How does a small protein hold on to a long helical surface where aromatic and aliphatic side chains lie among lysines, arginines and aspartates? It has to cover the greasy patches without stranding the charges beside them. That was the problem posed to an 82-residue minibinder by a Desulfotalea psychrophila protein annotated as related to a transcription regulator. All structures and outcomes here were computed, and none was measured in an experiment.

The target sequence was: MLSHPYLATKEIRSYSQKDSQRDRKRWYQAKATLDKKKNNKQNQQFMQDTYLEATSAILKTMGHPIRLKVLYLLLEGECSTGELLAQLQTSHPNLSQHLNILRAQGLVTSKRDHTFIRNSITDKRIRKMLIDLRSFFQPEQTNSK

The binder started as: SDDDDLDEMNKEMEKEIKEWAQEQADKIYPRLKKIFEKERKKAPEKISDEEFDKFMKVAGKILYDNPFDDLKEEWEAALKKN

Co-folded model of the target and the binder:
């Protein structure tokens, strides 16, 4: 009785079938939620306006030569403000203003390290976007991704 | 098999999300292009039509990638809900 193969097999199949049925139920529930969001006309318009504004803001922020060069330098690694200044032909106050703009748009994160401010790009979406942008304008043998 | 079916269902859903994201990008793109045509005219430096077209291709990719990534993340989170 305790070692009956049918019972052991039934428990394994029942557990496997229950897991499969739960996953399918979750799939259909998730699809219904997504379909409702996609088909809501008011949500579509709000989402389109939101992505238009967000994309426009990002592109305007990146469309300045100094800000774009800062972003490319930070792709290579975290930099202090002084390290950035050494690579740019601009004044410290002007660089600080551009860093403030980059921070306000969420493109750069900064943290204080004693008397220095360390600047970085930590958001994976922003890093991917910048890599794609750089590759698009420099498609040579540096085309590794 | 049941596992293969669910994997295929997930692949079809990702395709649907991708197509929907492209649809939204196509609707937004002319509005974005008009904004940046105005910005181009205001710029102190003239940029060529070819440079502007390249810039707008990047803009189009951002319009596609952002809603695609957002919906894909929501989809994946919904599948993992307890």
């Amino acid at each position: 009785m305790l070692s009956h193969p049918y019972l052991a097999t039934k428990e394994i199949r029942s557990y496997s079938q229950k897991d499969s049925q739960r996953d399918r139920k979750r799939w259909y529930q998730a699809k219904a939620t997504l379909d409702k969001k996609k088909n809501n006309k008011q949500n579509q318009q709000f989402m389109q306006d939101t992505y238009l504004e967000a994309t426009s803001a990002i592109l305007k922020t990146m469309g300045h030569p100094i800000r774009l060069k800062v972003l490319y330098l930070l792709l290579e690694g975290e930099c202090s403000t002084g390290e950035l200044l050494a690579q740019l032909q601009t004044s410290h106050p002007n660089l600080s203003q551009h860093l403030n703009i980059l921070r306000a748009q969420g493109l750069v994160t900064s943290k204080r390290d004693h008397t220095f401010i360390r600047n970085s790009i930590t958001d994976k979406r922003i890093r991917k976007m910048l890599i794609d942008l750089r590759s698009f304008f420099q498609p040579e043998q540096t085309n590794s991704k | 098999s049941d596992d293969d079916d669910l994997d295929e269902m997930n692949k079809e859903m990702e395709k649907e999300i991708k197509e929907w994201a492209q649809e939204q990008a196509d609707k937004i793109y002319p509005r974005l292009k008009k904004i940046f045509e105005k910005e181009r005219k205001k710029a102190p430096e003239k940029i060529s039509d070819e440079e502007f077209d390249k810039f707008m291709k990047v803009a189009g990719k951002i319009l596609y990638d952002n809603p695609f990534d957002d919906l894909k993340e929501e989809w994946e989170a919904a599948l993992k809900k307890n």

The binder's first helix ran along the target from Arg24 and Trp27 to Leu59 and Lys60. Its second helix came back past the target's Phe136, Met129 and Tyr51 to reach Trp27 again. Each candidate was made from the best design so far, the incumbent, and compared with it. Substitutions always refer to the binder.

The first candidate, Trp75Phe, was predicted to bind far worse. The tryptophan had rested against the target's Trp27, Ala30 and Lys31, and with the smaller ring the model could not place the binder reliably. The starting design may have depended on that broad contact.

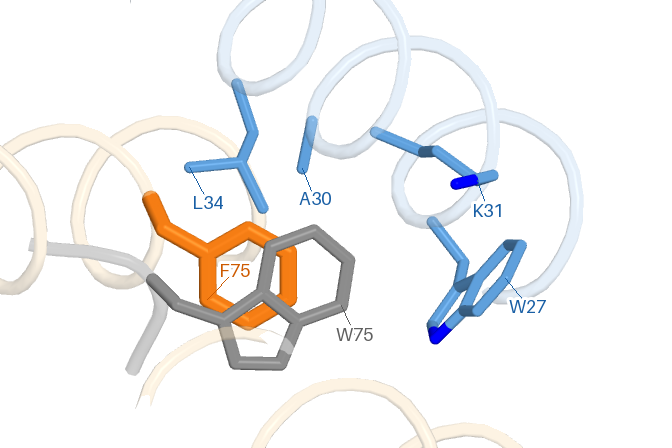
Trp75Phe is shown with the old side chain in gray, the new one in orange, and target Trp27, Ala30, Lys31 and Leu34 in blue. Throughout, dashed lines are the polar contacts of just the one model drawn; only those that persist from model to model count as bonds in the text.

With Ala59Gly, the modelled interaction got much weaker. The alanine's methyl group had touched target Leu59, and no dependable complex emerged without it. Glycine probably cost both packing and helix stability.

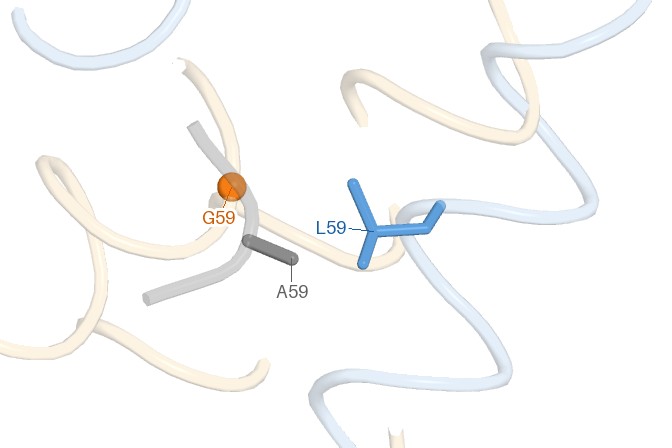
Ala59Gly is laid onto the incumbent's pose beside target Leu59.

Ile17Val/Lys54Met/Lys61Asn was far less likely to bind, by the model. Ile17 had met target Leu34, Lys54 had lain against target Phe136 and Phe137, and Lys61 had formed a salt bridge with target Asp132. The new arrangement was too uncertain to show which loss mattered.

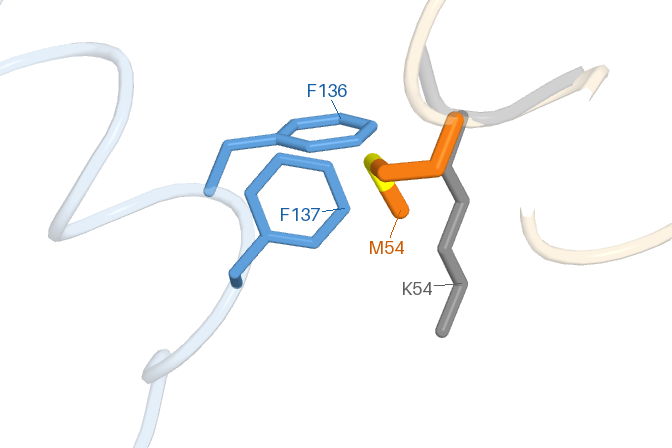
Lys54Met is overlaid on the incumbent's pose with target Phe136 and Phe137.

Trp20Phe reduced predicted binding sharply. The indole had covered target Lys38 and Met47, and its replacement left no trustworthy binding geometry to inspect. The starting design remained the incumbent.

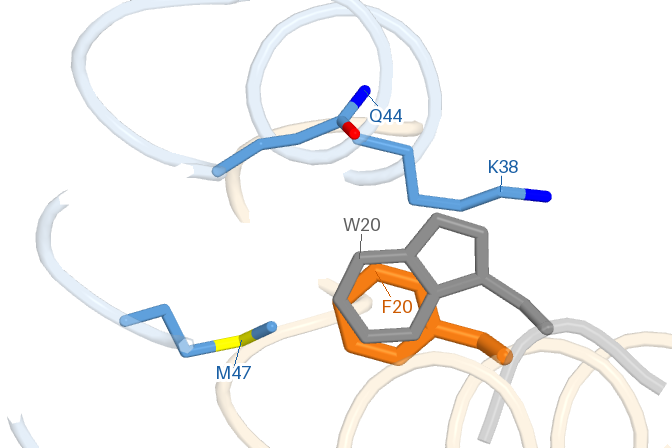
Trp20Phe is placed on the incumbent's pose near target Lys38, Gln44 and Met47.

Glu51Gln/Ile62Phe/Trp75Phe came out ahead in the prediction and became the incumbent. Gln51 reached target Phe137, where the glutamate had made no lasting contact. At position 62, phenylalanine kept the target's Thr55 and Met129 and exchanged Leu59 for Ile58, Arg125 and Ile126, plausibly filling the space between two target helices more fully. Phe75 held target Trp27 and Ala30 and traded Lys31 for Leu34. Since Trp75Phe alone had done so badly, one or both of its companions apparently compensated for it.

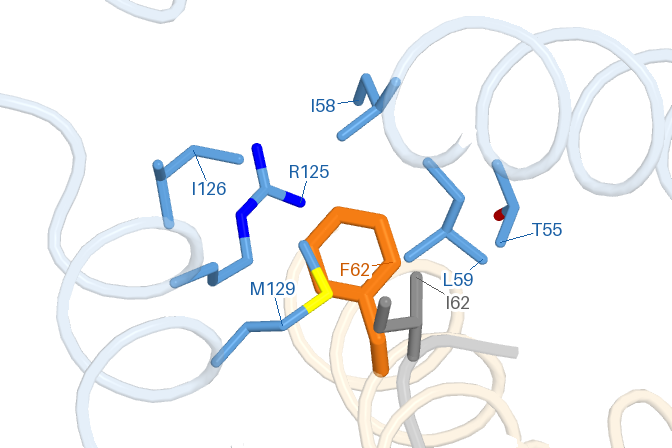
Ile62Phe appears among target Thr55, Ile58, Leu59, Arg125, Ile126 and Met129.

Leu6Ile/Glu16Met/Lys54Phe was predicted to bind much worse. Ile6 added target Arg24 to its contact with Asp23, but Met16 gave up salt bridges to target Lys31 and Lys38. Phe54 moved from the target's Phe137 toward Leu133 while keeping Phe136, and the binder's Gln51, Lys57 and Val58 lost contacts with those two target rings. The new aromatic may have crowded out its own neighbours.

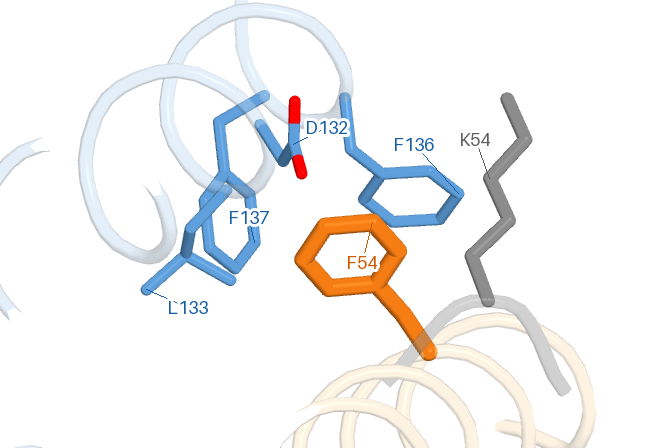
Lys54Phe is drawn with target Asp132, Leu133, Phe136 and Phe137.

For Ile28Leu/Phe62Tyr/Asp70Val/Phe75Met, predicted binding was reduced. Leu28 let go of target Leu52, while Tyr62 gained a backbone hydrogen bond with target Tyr51 but lost Ile58 and Ile126. Val70 could not replace the aspartate's hydrogen bond to that same tyrosine, and Met75 slipped from target Trp27 toward Thr33. Each position surrendered something, so the blame could not be assigned.

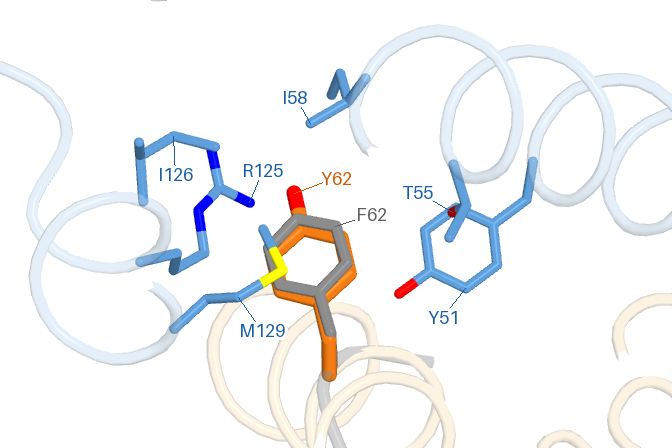
Phe62Tyr is seen with target Tyr51, Thr55, Ile58, Arg125, Ile126 and Met129.

Arg31Val fell far behind in the prediction. The arginine had paired with target Asp49 and laid its stem on Leu52, whereas the valine variant found no convincing placement. A short, beta-branched residue might both miss that leucine and strain the binder's helix.

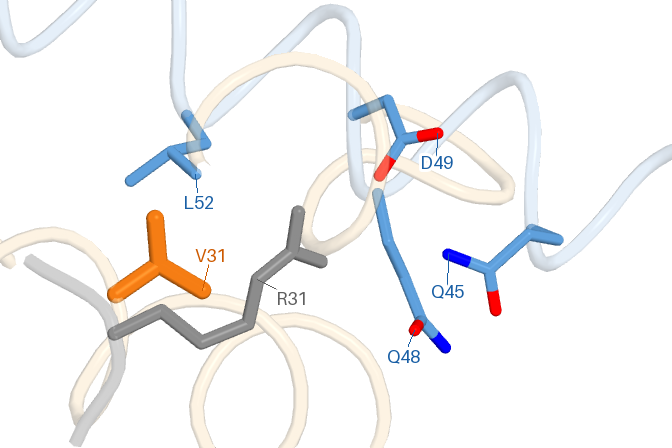
Arg31Val is superimposed on the incumbent's pose by target Gln45, Gln48, Asp49 and Leu52.

Lys27Ile/Arg31Met/Asp65Glu/Phe75Ser made the modelled interaction far weaker. Ile27 only grazed target Gln48, and Met31 kept target Leu52 but lost the bridge to Asp49. Glu65 preserved the pairing with target Lys128. Ser75 abandoned the target's Trp27, Ala30 and Leu34, and the binder shifted, perhaps because so small and polar a residue left that patch uncovered.

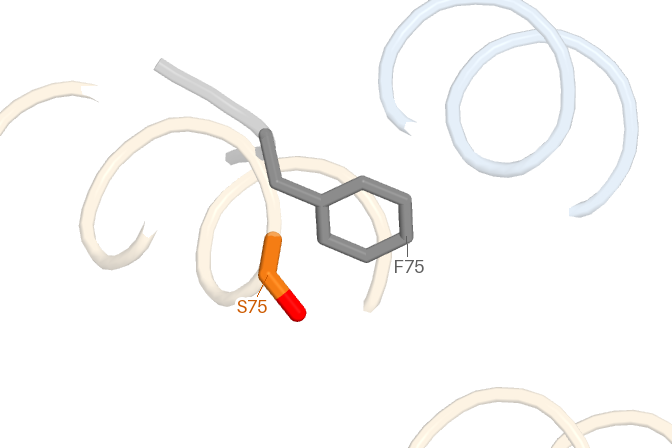
Phe75Ser is shown with the old binder laid onto the new pose and no target residue near enough to draw.

Trp20Phe/Phe36Met/Glu45Val/Asn66Leu improved predicted binding, and all four substitutions were carried forward. Phe20 retained target Lys38 and Met47 and added Gln44, which also gained a hydrogen bond with the binder's Gln24. Met36 stayed on target Ser56 and Leu59 but left Lys60, and position 45, in the loop, remained off the interface. Leu66 kept target Tyr51 and replaced a hydrogen bond to Arg125 with packing, which may suit a ring flanked by an arginine's hydrocarbon stem. Trp20Phe had been costly alone in the starting design, so its surroundings evidently mattered.

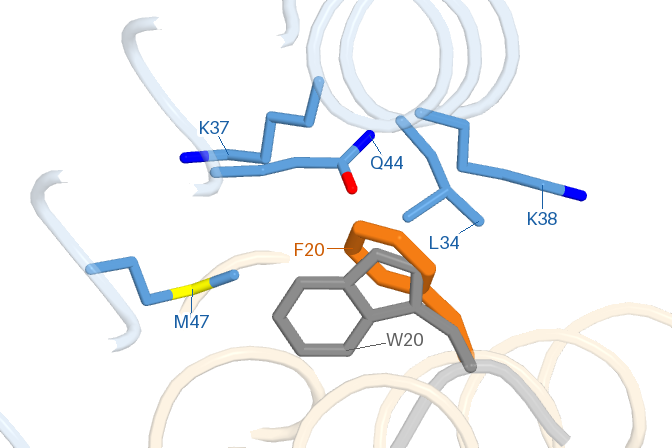
Trp20Phe is pictured with target Leu34, Lys37, Lys38, Gln44 and Met47.

Pro67Ile was more likely to bind, by the model, and took over as incumbent. Both residues touched target Tyr51. Elsewhere, binder Ala59 gained contact with target Leu59, and binder Ile28 lost target Tyr51. These contacts hardly explained the gain, but proline lacks the amide hydrogen that a helix uses, so isoleucine may have steadied the second helix.

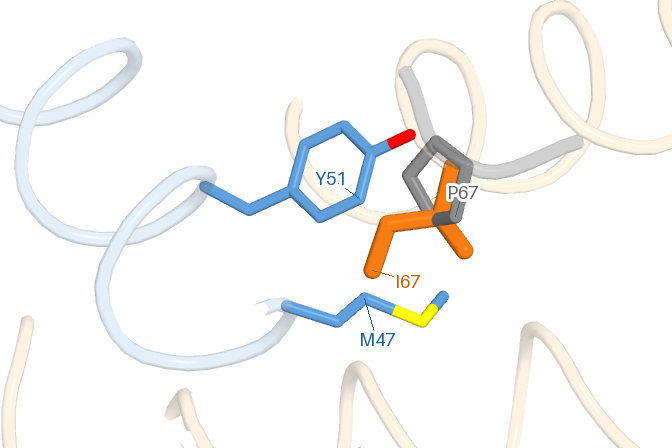
Pro67Ile sits beside target Met47 and Tyr51.

Arg31Gln/Leu63Met/Asp70Asn left predicted binding essentially unchanged, and the incumbent stayed. Gln31 lost the bridge to target Asp49 but still lay on Leu52. Met63 kept target Thr55 while releasing Tyr51, and Asn70 preserved the hydrogen bond to that tyrosine. Neither charge seemed essential here, suggesting that valine's trouble at position 31 went beyond a missing salt bridge.

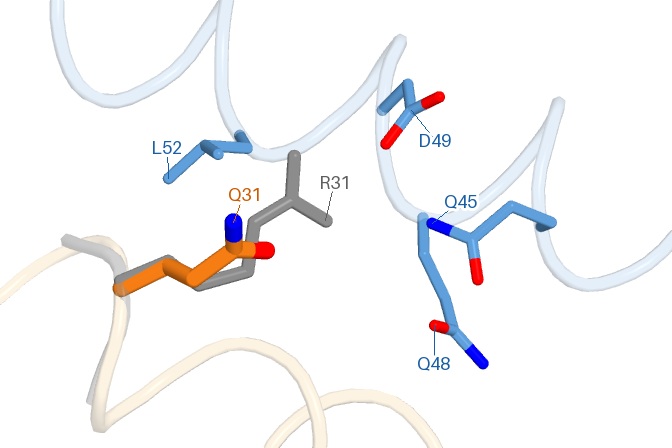
Arg31Gln is displayed with target Gln45, Gln48, Asp49 and Leu52.

Asp3Ser came out level in the prediction and was not kept. Neither side chain, near the binder's amino terminus, made a persistent contact with the target.

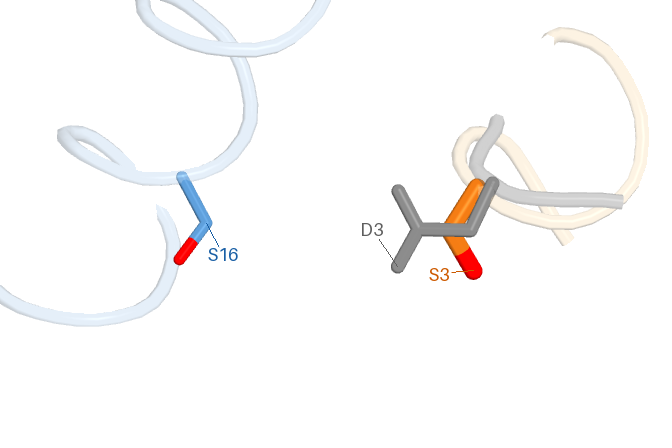
Asp3Ser is drawn with target Ser16.

Leu6Arg/Leu32Phe/Asp70Pro/Glu74His was predicted to bind worse. Arg6 lost target Trp27 and merely brushed Asp23, while Phe32 kept target Leu52, Thr55 and Leu59 but not Ser56. Pro70 removed the hydrogen bond to target Tyr51, and His74 the salt bridge to target Lys37. A proline within the helix probably added to the cost.

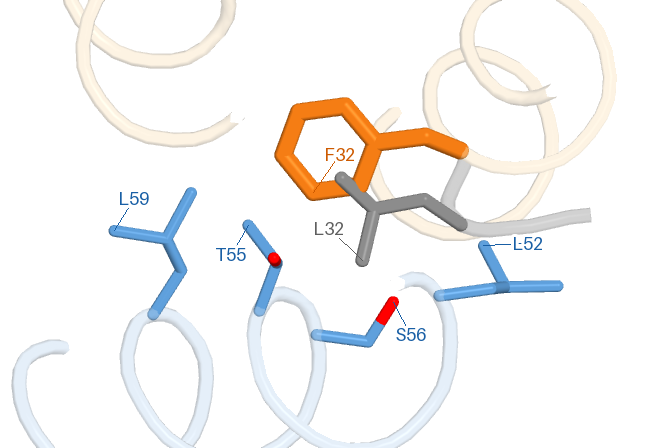
Leu32Phe faces target Leu52, Thr55, Ser56 and Leu59.

With Asp2Ser/Glu16Ile/Ile28Phe/Leu79Lys, the modelled interaction got weaker. Ser2 made a backbone hydrogen bond with target Arg24, and Lys79 lost one with target Arg26. Ile16 forfeited the bridges to target Lys31 and Lys38. Phe28 spread onto target Met47 and Tyr51, but the binder's Phe20 came away from target Lys37, Gln44 and Met47, as though the two rings competed for room.

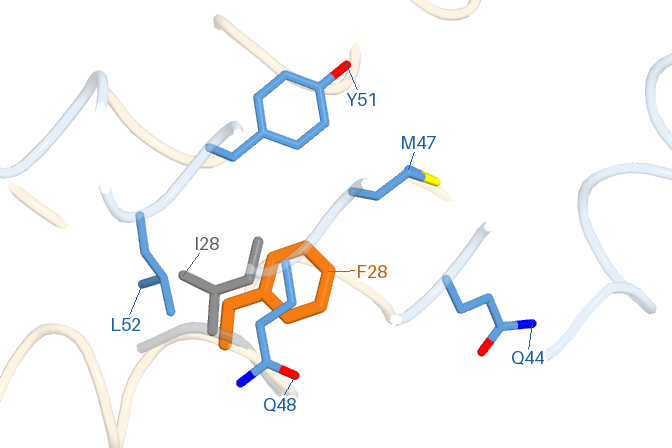
Ile28Phe appears with target Gln44, Met47, Gln48, Tyr51 and Leu52.

Lys27Ser was predicted to bind about as well as the incumbent, which kept its place. Packing against target Gln48 gave way to a hydrogen bond with the same residue, apparently an even trade.

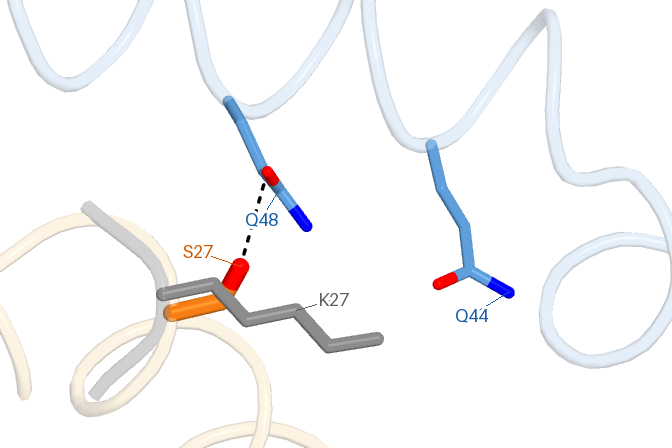
Lys27Ser is shown near target Gln44 and Gln48.

Met9Asn/Met13Trp/Phe62Met/Lys80Tyr was less likely to bind, by the model. Asn9 and Trp13 both stayed on target Trp27 but lost target Tyr28 and Lys31, respectively. Met62 picked up target Leu59 while losing Arg125 and Ile126, and Tyr80 dropped a marginal contact with target Arg26. Thinner packing in two separate regions was a plausible cause.

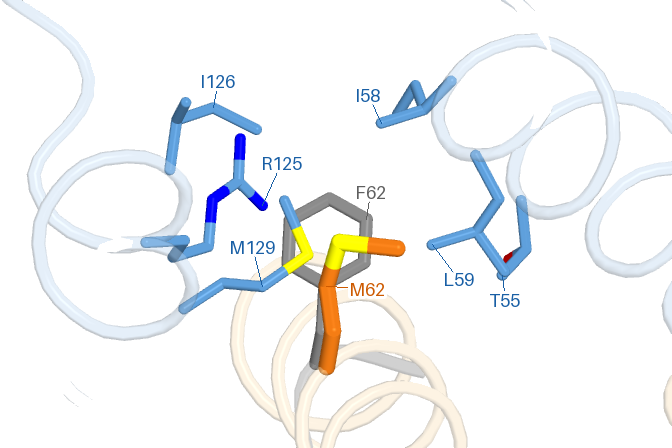
Phe62Met lies among target Thr55, Ile58, Leu59, Arg125, Ile126 and Met129.

Asp5Leu/Ile28Met/Gln51Leu came out behind in the prediction. Position 5 still only skimmed target Arg24, and Leu51 still met target Phe137. Met28 exchanged target Leu52 for Tyr51, while the binder's Glu16, Phe20 and Lys27 each lost some packing. Other contacts formed with target Leu34 and Lys37, so the structure offered no clear explanation.

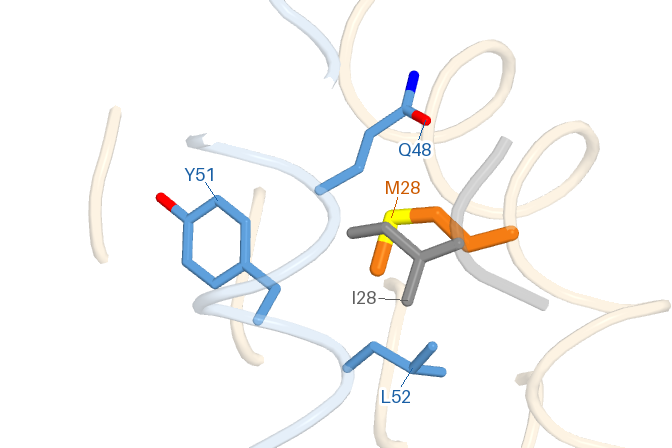
Ile28Met is seen beside target Gln48, Tyr51 and Leu52.

The best design overall was therefore Trp20Phe/Phe36Met/Glu45Val/Glu51Gln/Ile62Phe/Asn66Leu/Pro67Ile/Trp75Phe. It was predicted to bind far better than the start, with a confidently modelled interface.

Its sequence was: SDDDDLDEMNKEMEKEIKEFAQEQADKIYPRLKKIMEKERKKAPVKISDEQFDKFMKVAGKFLYDLIFDDLKEEFEAALKKN

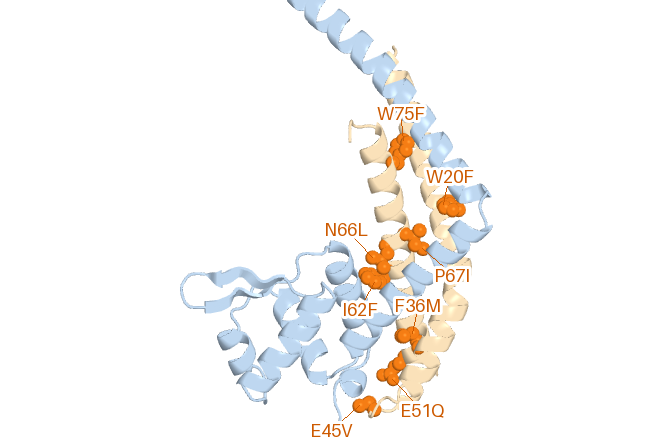
The whole final complex has the target in pale blue, the binder in pale orange, and side chains that differ from the start as orange spheres.

What, then, did this target want? At the centre, the predictions favored a hydrophobic binder face, with Phe62 between target Thr55, Ile58, Ile126 and Met129, Leu66 and Ile67 against target Tyr51, and Ala59 against target Leu59. Along the first helix, Ile28, Leu32 and Met36 covered the target from Gln48 to Lys60. The favored designs also kept an aromatic ring at position 20, by target Met47, and another at 75, which joined Leu6, Met9 and Met13 around target Trp27. Among the gains, only Pro67Ile was isolated, so the others deserved credit only as groups.

Around that core, the predictions favored keeping Glu16 between target Lys31 and Lys38, and a hydrogen-bonding aspartate or asparagine at 70 for target Tyr51. Serine was tolerated at 3 and 27, as was glutamine at 31. The clearest things to avoid were glycine at 59, valine at 31, and shrinking either tryptophan, 20 or 75, in an otherwise unchanged starting design. More tentatively, since they came with other substitutions, the predictions disfavored nonpolar residues at 16 and 70, nonaromatic ones at 75, and extra rings at 28 or 54, whose new contacts seemed to come at their neighbours' expense.